Nanobody variants against a Sulfolobaceae antibiotic biosynthesis monooxygenase

Target, antibiotic biosynthesis monooxygenase from Sulfolobaceae: MVSAIITYKVKSEKIKDFEEKAMAMIGLLRKNAKGLNDIKLYRNVEDFTEYIIYMEWENITELMEFPFYSYFKDIMEYGSKNVLIEKPKLRILG

Starting nanobody, numbered sequentially along the chain: QVQLVESGGGLVQPGRSLRLSCAASGYTLDDDIMAWYRQAPGKQRELVASILNEINTHYADSVKGRFTISRDNGKNTVYLQMNSLKPEDTAVYYCNVPFLGYWGQGTQVTVSS

Structure prediction before any mutation:
Amino acid sequence: MVSAIITYKVKSEKIKDFEEKAMAMIGLLRKNAKGLNDIKLYRNVEDFTEYIIYMEWENITELMEFPFYSYFKDIMEYGSKNVLIEKPKLRILG
Amino acid sequence: QVQLVESGGGLVQPGRSLRLSCAASGYTLDDDIMAWYRQAPGKQRELVASILNEINTHYADSVKGRFTISRDNGKNTVYLQMNSLKPEDTAVYYCNVPFLGYWGQGTQVTVSS
């Protein structure tokens, strides 16, 4: 069991677009991702441009493979160019 | 412009060692998770090893005990030490940071007698 987060910094004018894309990605991961046990989106209530996606995976191998799913890559390419201030960062919690 | 450049591959006999390097430019590798992947002809790319820091490392079962991933943040570089190489380790080896969106050309490792 591996827990991880992805941190996001979102352009203030793109908040709605980010939330729509993030929930779409989460839905596709819940349906299709091997080894995903839980996934949730959180927003910093003190700074609405900051988000965390929290994930629990069966093992590190499956966690490291999901970024290469075609639907995930498509969403991330759009996001990095149009929605995010900076590249998302993946961190392992334990 | 972000680049990850793999090097250190080659042709070696079974039982020998190679050390692969992945140098980053235009991007600082600080606390990012780094991983090595490999792809053999006709097969899907597979995760070989990953590192968050020297303590938090993970390896595919097929390489555990033989391969060691490490990082030198001062050189902005990640390494894969490959010992006791076997013919089934023959592949193109790639390094990657999750969400970076770039795969270089990789470095070919061929293990053959």
């Amino acid at each position: 069991m591996v827990s991880a987060i992805i941190t996001y910094k979102v352009k203030s004018e793109k908040i709605k677009d980010f939330e729509e894309k993030a929930m779409a990605m989460i839905g596709l991961l819940r349906k299709n991702a091997k080894g995903l046990n839980d996934i949730k989106l959180y927003r910093n209530v003190e700074d609405f441009t900051e988000y965390i996606i929290y994930m629990e995976w069966e093992n590190i191998t499956e966690l490291m493979e999901f970024p290469f799913y075609s639907y995930f890559k498509d969403i991330m390419e759009y996001g990095s160019k149009n929605v995010l201030i900076e590249k998302p960062k993946l961190r392992i919690l334990g | 412009q972000v680049q990850l450049v793999e090097s250190g591959g080659g042709l070696v006999q079974p039982g020998r060692s190679l050390r692969l390097s992945c140098a980053a430019s235009g991007y600082t590798l600080d606390d990012d998770i780094m991983a090595w992947y490999r792809q053999a002809p006709g097969k899907q790319r597979e995760l070989v090893a990953s590192i968050l820091n020297e303590i938090n490392t993970h390896y595919a079962d097929s390489v555990k005990g033989r391969f060691t991933i490490s990082r030198d943040n001062g050189k902005n570089t990640v390494y894969l030490q490959m010992n006791s190489l076997k013919p089934e380790d023959t592949a193109v080896y790639y390094c990657n940071v999750p969400f970076l969106g770039y795969w270089g050309q990789g470095t070919q490792v061929t293990v053959s007698s």

All structures and binding effects here are computed, and would need testing by experiment.

1. P98A is predicted to stabilize the complex. In the binder's CDR3, proline lies against target M64, whereas alanine meets target P67. The nanobody shifts, bringing its I33 and A35 onto target F68 while giving up, among other contacts, its D31 salt bridge to target K89. Removing the ring may let the loop settle better against the helical surface. This variant becomes the parent sequence.

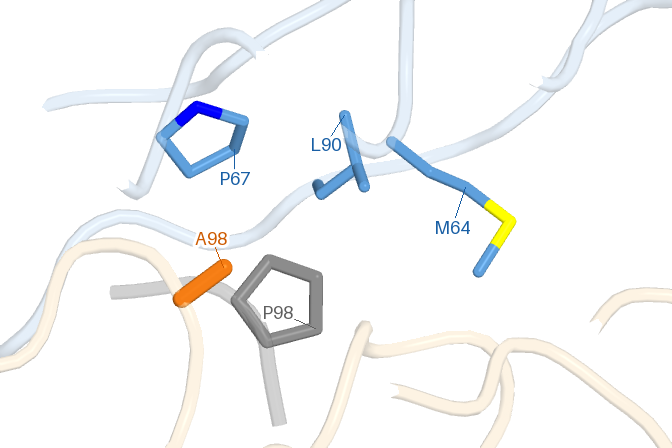
P98A beside target M64, P67 and L90, with the old side chain gray, the new one orange and target residues blue. Throughout, dashed lines are the polar contacts of just the one model drawn; the description keeps to bonds found in a majority of the models.

2. Y27K+T57K+L100F scores about level with the parent sequence, which stays. In CDR1, lysine loses the tyrosine's hydrogen bond and packing with target K87, while CDR2 position 57 only grazes target M64 either way. In CDR3, F100 keeps the leucine's contact with target K87 but not its backbone hydrogen bond to K73.

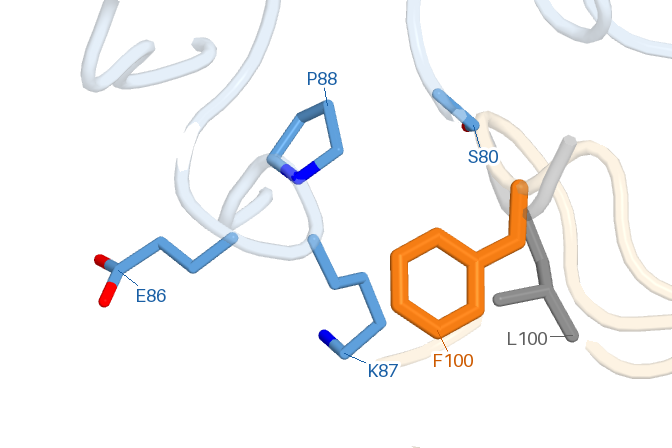
L100F with target S80, E86, K87 and P88.

3. F99L+L100F leaves computed binding essentially unchanged and is not kept. Leucine at binder position 99 retains most of the phenylalanine's hydrophobic partners, target I6, F66, P67, F72 and L90, losing only P88. Binder F100 picks up P88 and trades the backbone hydrogen bond to target K73 for one to S80. The two CDR3 side chains appear to redistribute much the same surface.

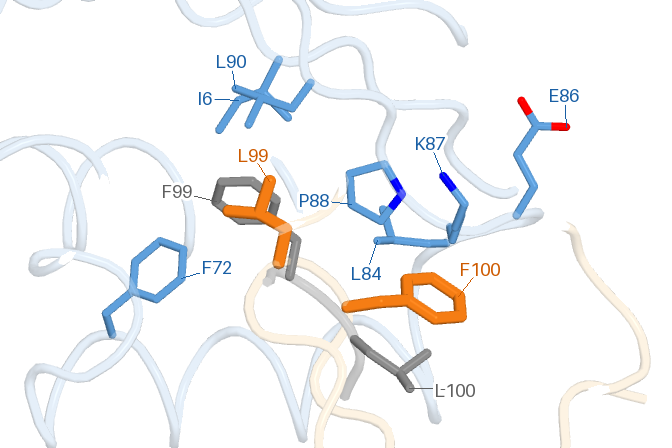
F99L+L100F among target I6, F72, L84, E86, K87, P88 and L90.

4. N56H makes no clear difference to the score. Asparagine in the binder's CDR2 rests against target I60, and histidine also reaches M64. The added contact brings no evident benefit, and the parent sequence stands.

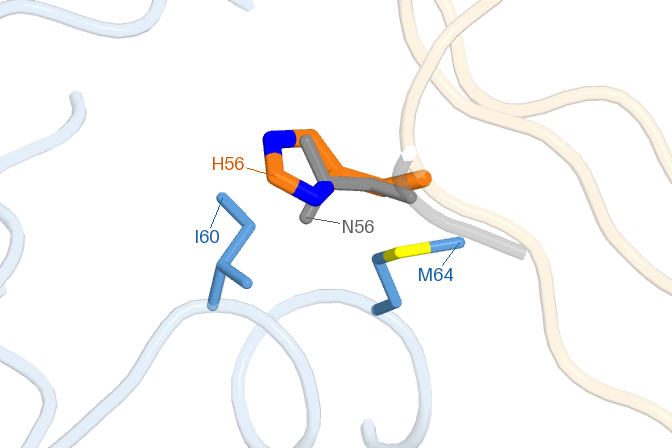
N56H next to target I60 and M64.

5. L52V+A98L+G101H is predicted to destabilize the complex and is dropped. In the parent sequence, binder L52 covers target I60, M64 and I92, A98 meets P67, and G101 skims M76, E77 and S80. The variant cannot be placed reliably on the target, so its contacts are unknown. Shortening a hydrophobic anchor or crowding two small CDR3 positions could each be responsible.

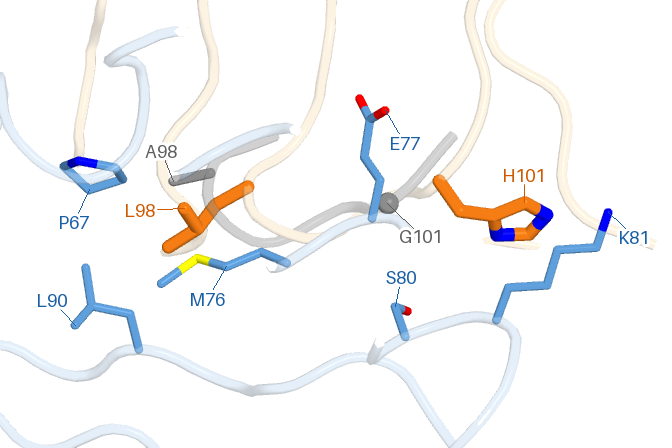
A98L and G101H with target P67, M76, E77, S80, K81 and L90.

6. D32E+F99L gives a predicted gain. In the binder's CDR1, aspartate pairs with target K87 alone, while the longer glutamate forms salt bridges to both K87 and K89. Binder L99 keeps target I6, F72, P88 and L90, exchanging F66 and P67 for M76. The second salt bridge is an attractive explanation, but neither edit is tested alone. Both enter the parent sequence.

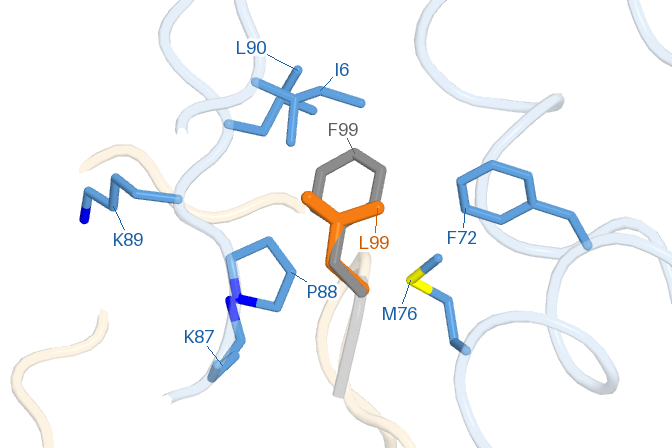
F99L with target I6, F72, M76, K87, P88, K89 and L90.

7. N53L sends computed binding down and is not retained. Neither asparagine nor leucine at this CDR2 position makes a consistent contact with the target, and binder L99 loses target M76. The contacts explain little, though a hydrophobic side chain without a partner would have little to offer.

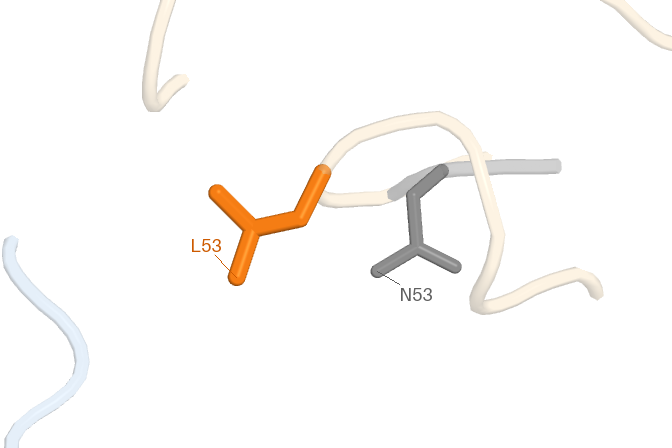
N53L, with no target residue close enough to be drawn.

8. N56H+H58K is inferior by the score. Binder H58 only brushes target T61 and E65, whereas lysine forms a salt bridge with E65. Histidine at 56 keeps target I60 but loses the asparagine's contact with M64. Elsewhere, binder E32 and V97 let go of target K87, and binder L52 leaves I92. These losses may outweigh the new charge pair, and the parent sequence is unchanged.

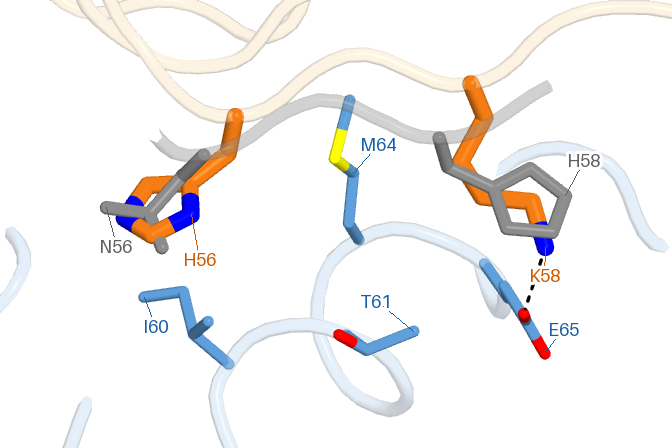
N56H+H58K beside target I60, T61, M64 and E65.

9. T28D+H58K+L100F is superior by the score and becomes the parent sequence. Binder T28 has no regular partner, but D28 lies against target K89 and hydrogen-bonds to it through its own backbone. Binder K58 again pairs with target E65. Where binder L100 meets target K87 and K73, F100 now nestles among I6, M76, P88, K89 and L90, a largely nonpolar site suited to a broad ring. Binder Y27 also gains a hydrogen bond to the target P88 backbone, although E32 loses its salt bridge to target K87. The credit cannot be divided among the three edits.

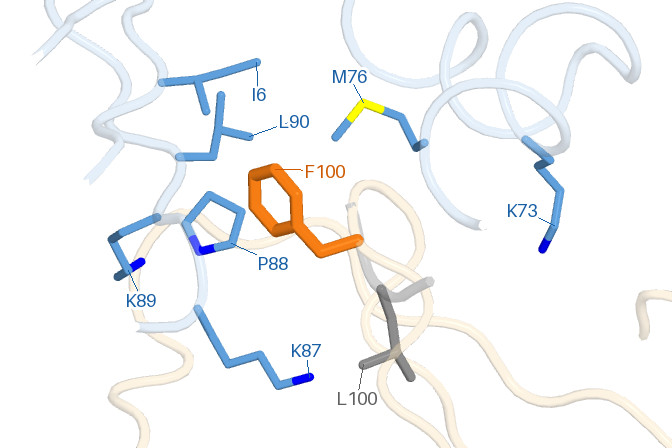
L100F with target I6, K73, M76, K87, P88, K89 and L90.

10. K58T produces a large predicted loss and is discarded. Threonine is short and uncharged, so the salt bridge to target E65 disappears, leaving a glancing contact with M64. Over in CDR1, binder Y27, D28 and D30 lose hydrogen bonds to target P88 and K89. This single edit suggests that the lysine helps hold the whole nanobody in position.

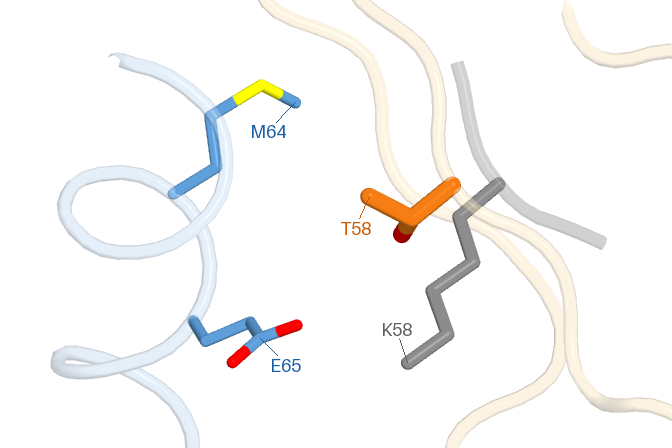
K58T near target M64 and E65.

11. E32I+F100I+Y102H is predicted to destabilize the complex severely. Binder I32 still touches target L90 but lacks the glutamate's salt bridge to K89 and hydrogen bond to the L90 backbone. Binder I100 leaves the ring's nonpolar site, making only a backbone hydrogen bond to target K73. Binder H102 bonds through its backbone to target E77, in place of the tyrosine's contacts with K87 and P88. The nanobody shifts, probably because several anchors go at once, and the parent sequence stays.

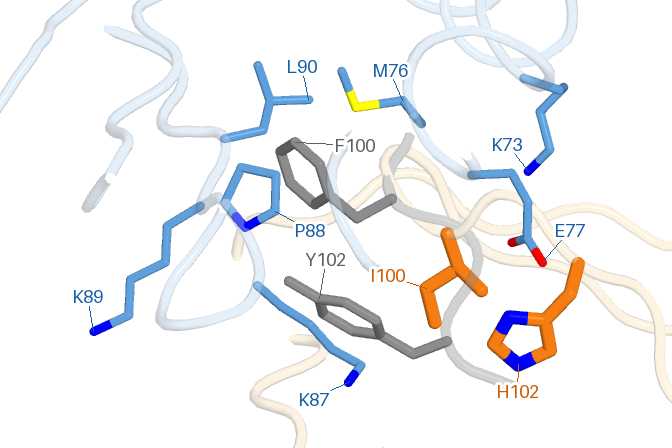
F100I and Y102H with target K73, M76, E77, K87, P88, K89 and L90.

12. D28T+K58R+G101N lowers computed binding and is set aside. Binder T28 keeps the backbone hydrogen bond to target K89 but not the aspartate's packing. Arginine preserves the salt bridge to target E65, and binder N101 adds a hydrogen bond to K73 where glycine has no lasting contact. However, binder D30 and E32 lose their polar links to target K89. That weaker hold on the strand may be the cost, though no one edit can be blamed.

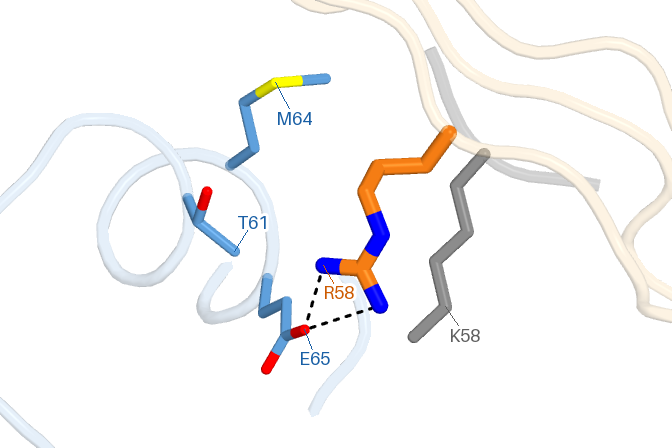
K58R with target T61, M64 and E65.

13. L52M+N96S is far inferior by the score and is not carried forward. Methionine in the binder's CDR2 keeps the leucine's partners, target I60 and M64, and adds I92. Serine in CDR3 hydrogen-bonds to target K73, where asparagine has no steady partner. Yet binder V2 loses target K87, and binder Y27 loses P88 and K89. The local gains seem to come at the expense of the fit along the target's loop and strand.

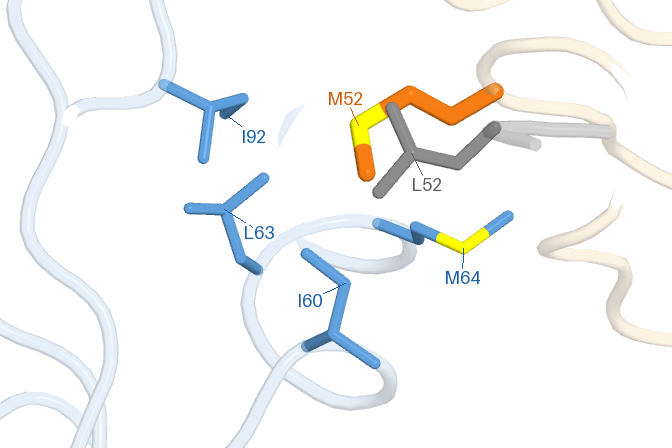
L52M against target I60, L63, M64 and I92.

14. D31E+Y102W gives a predicted loss, so the parent sequence remains. Binder D31 fits against target R91 and I92 and hydrogen-bonds to the I92 backbone, while glutamate makes only fleeting contact there. Tryptophan keeps target K87 but loses the tyrosine's hydrogen bond to the P88 backbone. Binder E32 also comes away from target L90. Since the charge at 31 is conserved, side-chain length may matter, though the tryptophan could equally contribute.

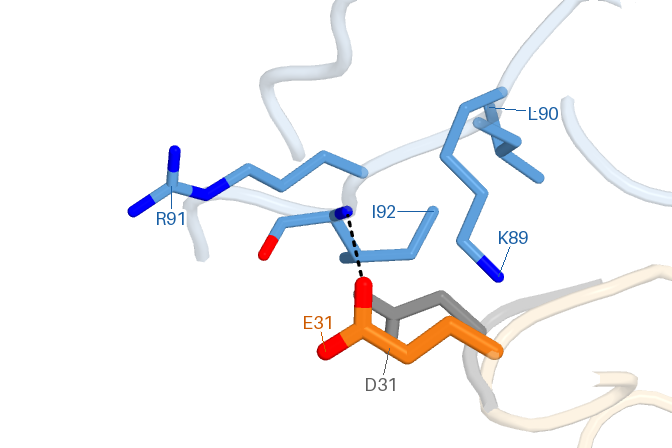
D31E alongside target K89, L90, R91 and I92.

15. N53L, applied to the current parent sequence, sends computed binding up and is kept. Here binder N53 already grazes target I60, and leucine makes a firm hydrophobic contact with it. Binder N56 joins it on I60 and L52 regains target I92, although Y102 loses its hydrogen bond to target P88. The same edit is unfavorable in variant 7, where it has no partner. The edits adopted since then have apparently brought I60 within reach.

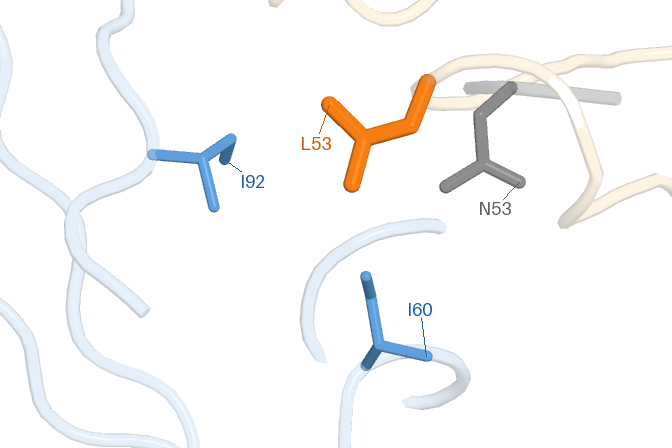
N53L with target I60 and I92.

16. L29V+D31N+S50Y brings a large predicted loss and is not adopted. Binder position 29 goes from slight contact with target K89 to no steady contact. Neutral N31 loses the aspartate's hold on target R91 and I92. In CDR2, tyrosine keeps the serine's contact with target F68, adds M64 and hydrogen-bonds to E65, but binder Y27, D28 and D30 all lose contacts with target K89. Either the CDR1 edits or wedging by the bulky tyrosine could loosen the strand contacts.

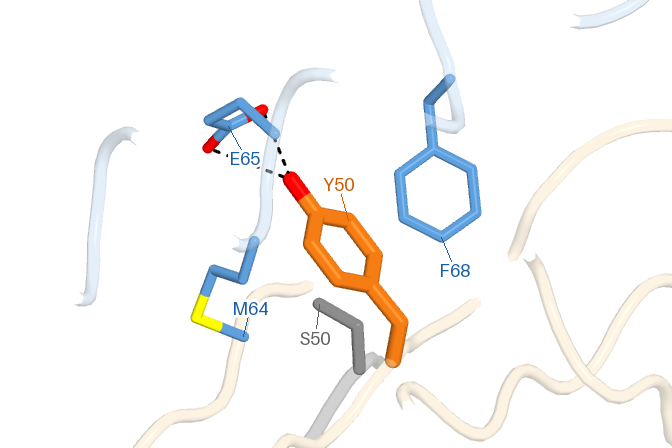
S50Y with target M64, E65 and F68.

The best design overall is variant 15, carrying T28D+D32E+N53L+H58K+P98A+F99L+L100F. It is far superior to the start by the score, and its interface is predicted with confidence.

Final nanobody: QVQLVESGGGLVQPGRSLRLSCAASGYDLDDEIMAWYRQAPGKQRELVASILLEINTKYADSVKGRFTISRDNGKNTVYLQMNSLKPEDTAVYYCNVALFGYWGQGTQVTVSS

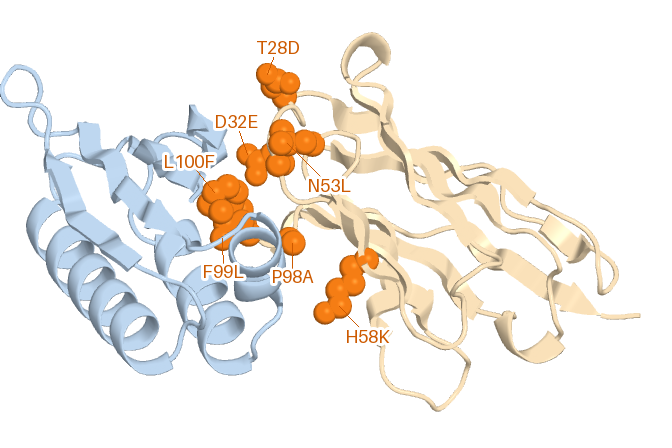
The whole final complex, with the target pale blue, the binder pale orange and side chains that differ from the start as orange spheres.

The predictions favor a binder that holds the target's helical surface and its K87 to I92 loop and strand together. For the loop and strand, they favor an acidic CDR1, with binder D28, D30 and E32 at target K89, the short D31 at R91 and I92, and Y27 reaching the P88 backbone. On the helical side they favor a long positive side chain at binder position 58, opposite target E65. Lysine there has direct support over threonine, although its salt bridge does not ensure a gain in every variant.

The nonpolar surface calls for hydrophobic partners: binder L99 and F100 for the site around target I6, F72, M76 and L90, binder I33 for M64, P67 and F68, and binder L52 and L53 around I60, provided position 53 can reach it. Small binder residues at 35, 50 and 98 sit against target F68.

The predictions argue against removing the charge at 58 and, less certainly because those edits come in groups, against altering D31, E32 or L52, dropping the ring at 100, or adding bulk at 50 and 98. Above all, they disfavor new local contacts that come at the cost of CDR1's hold on target P88 and K89.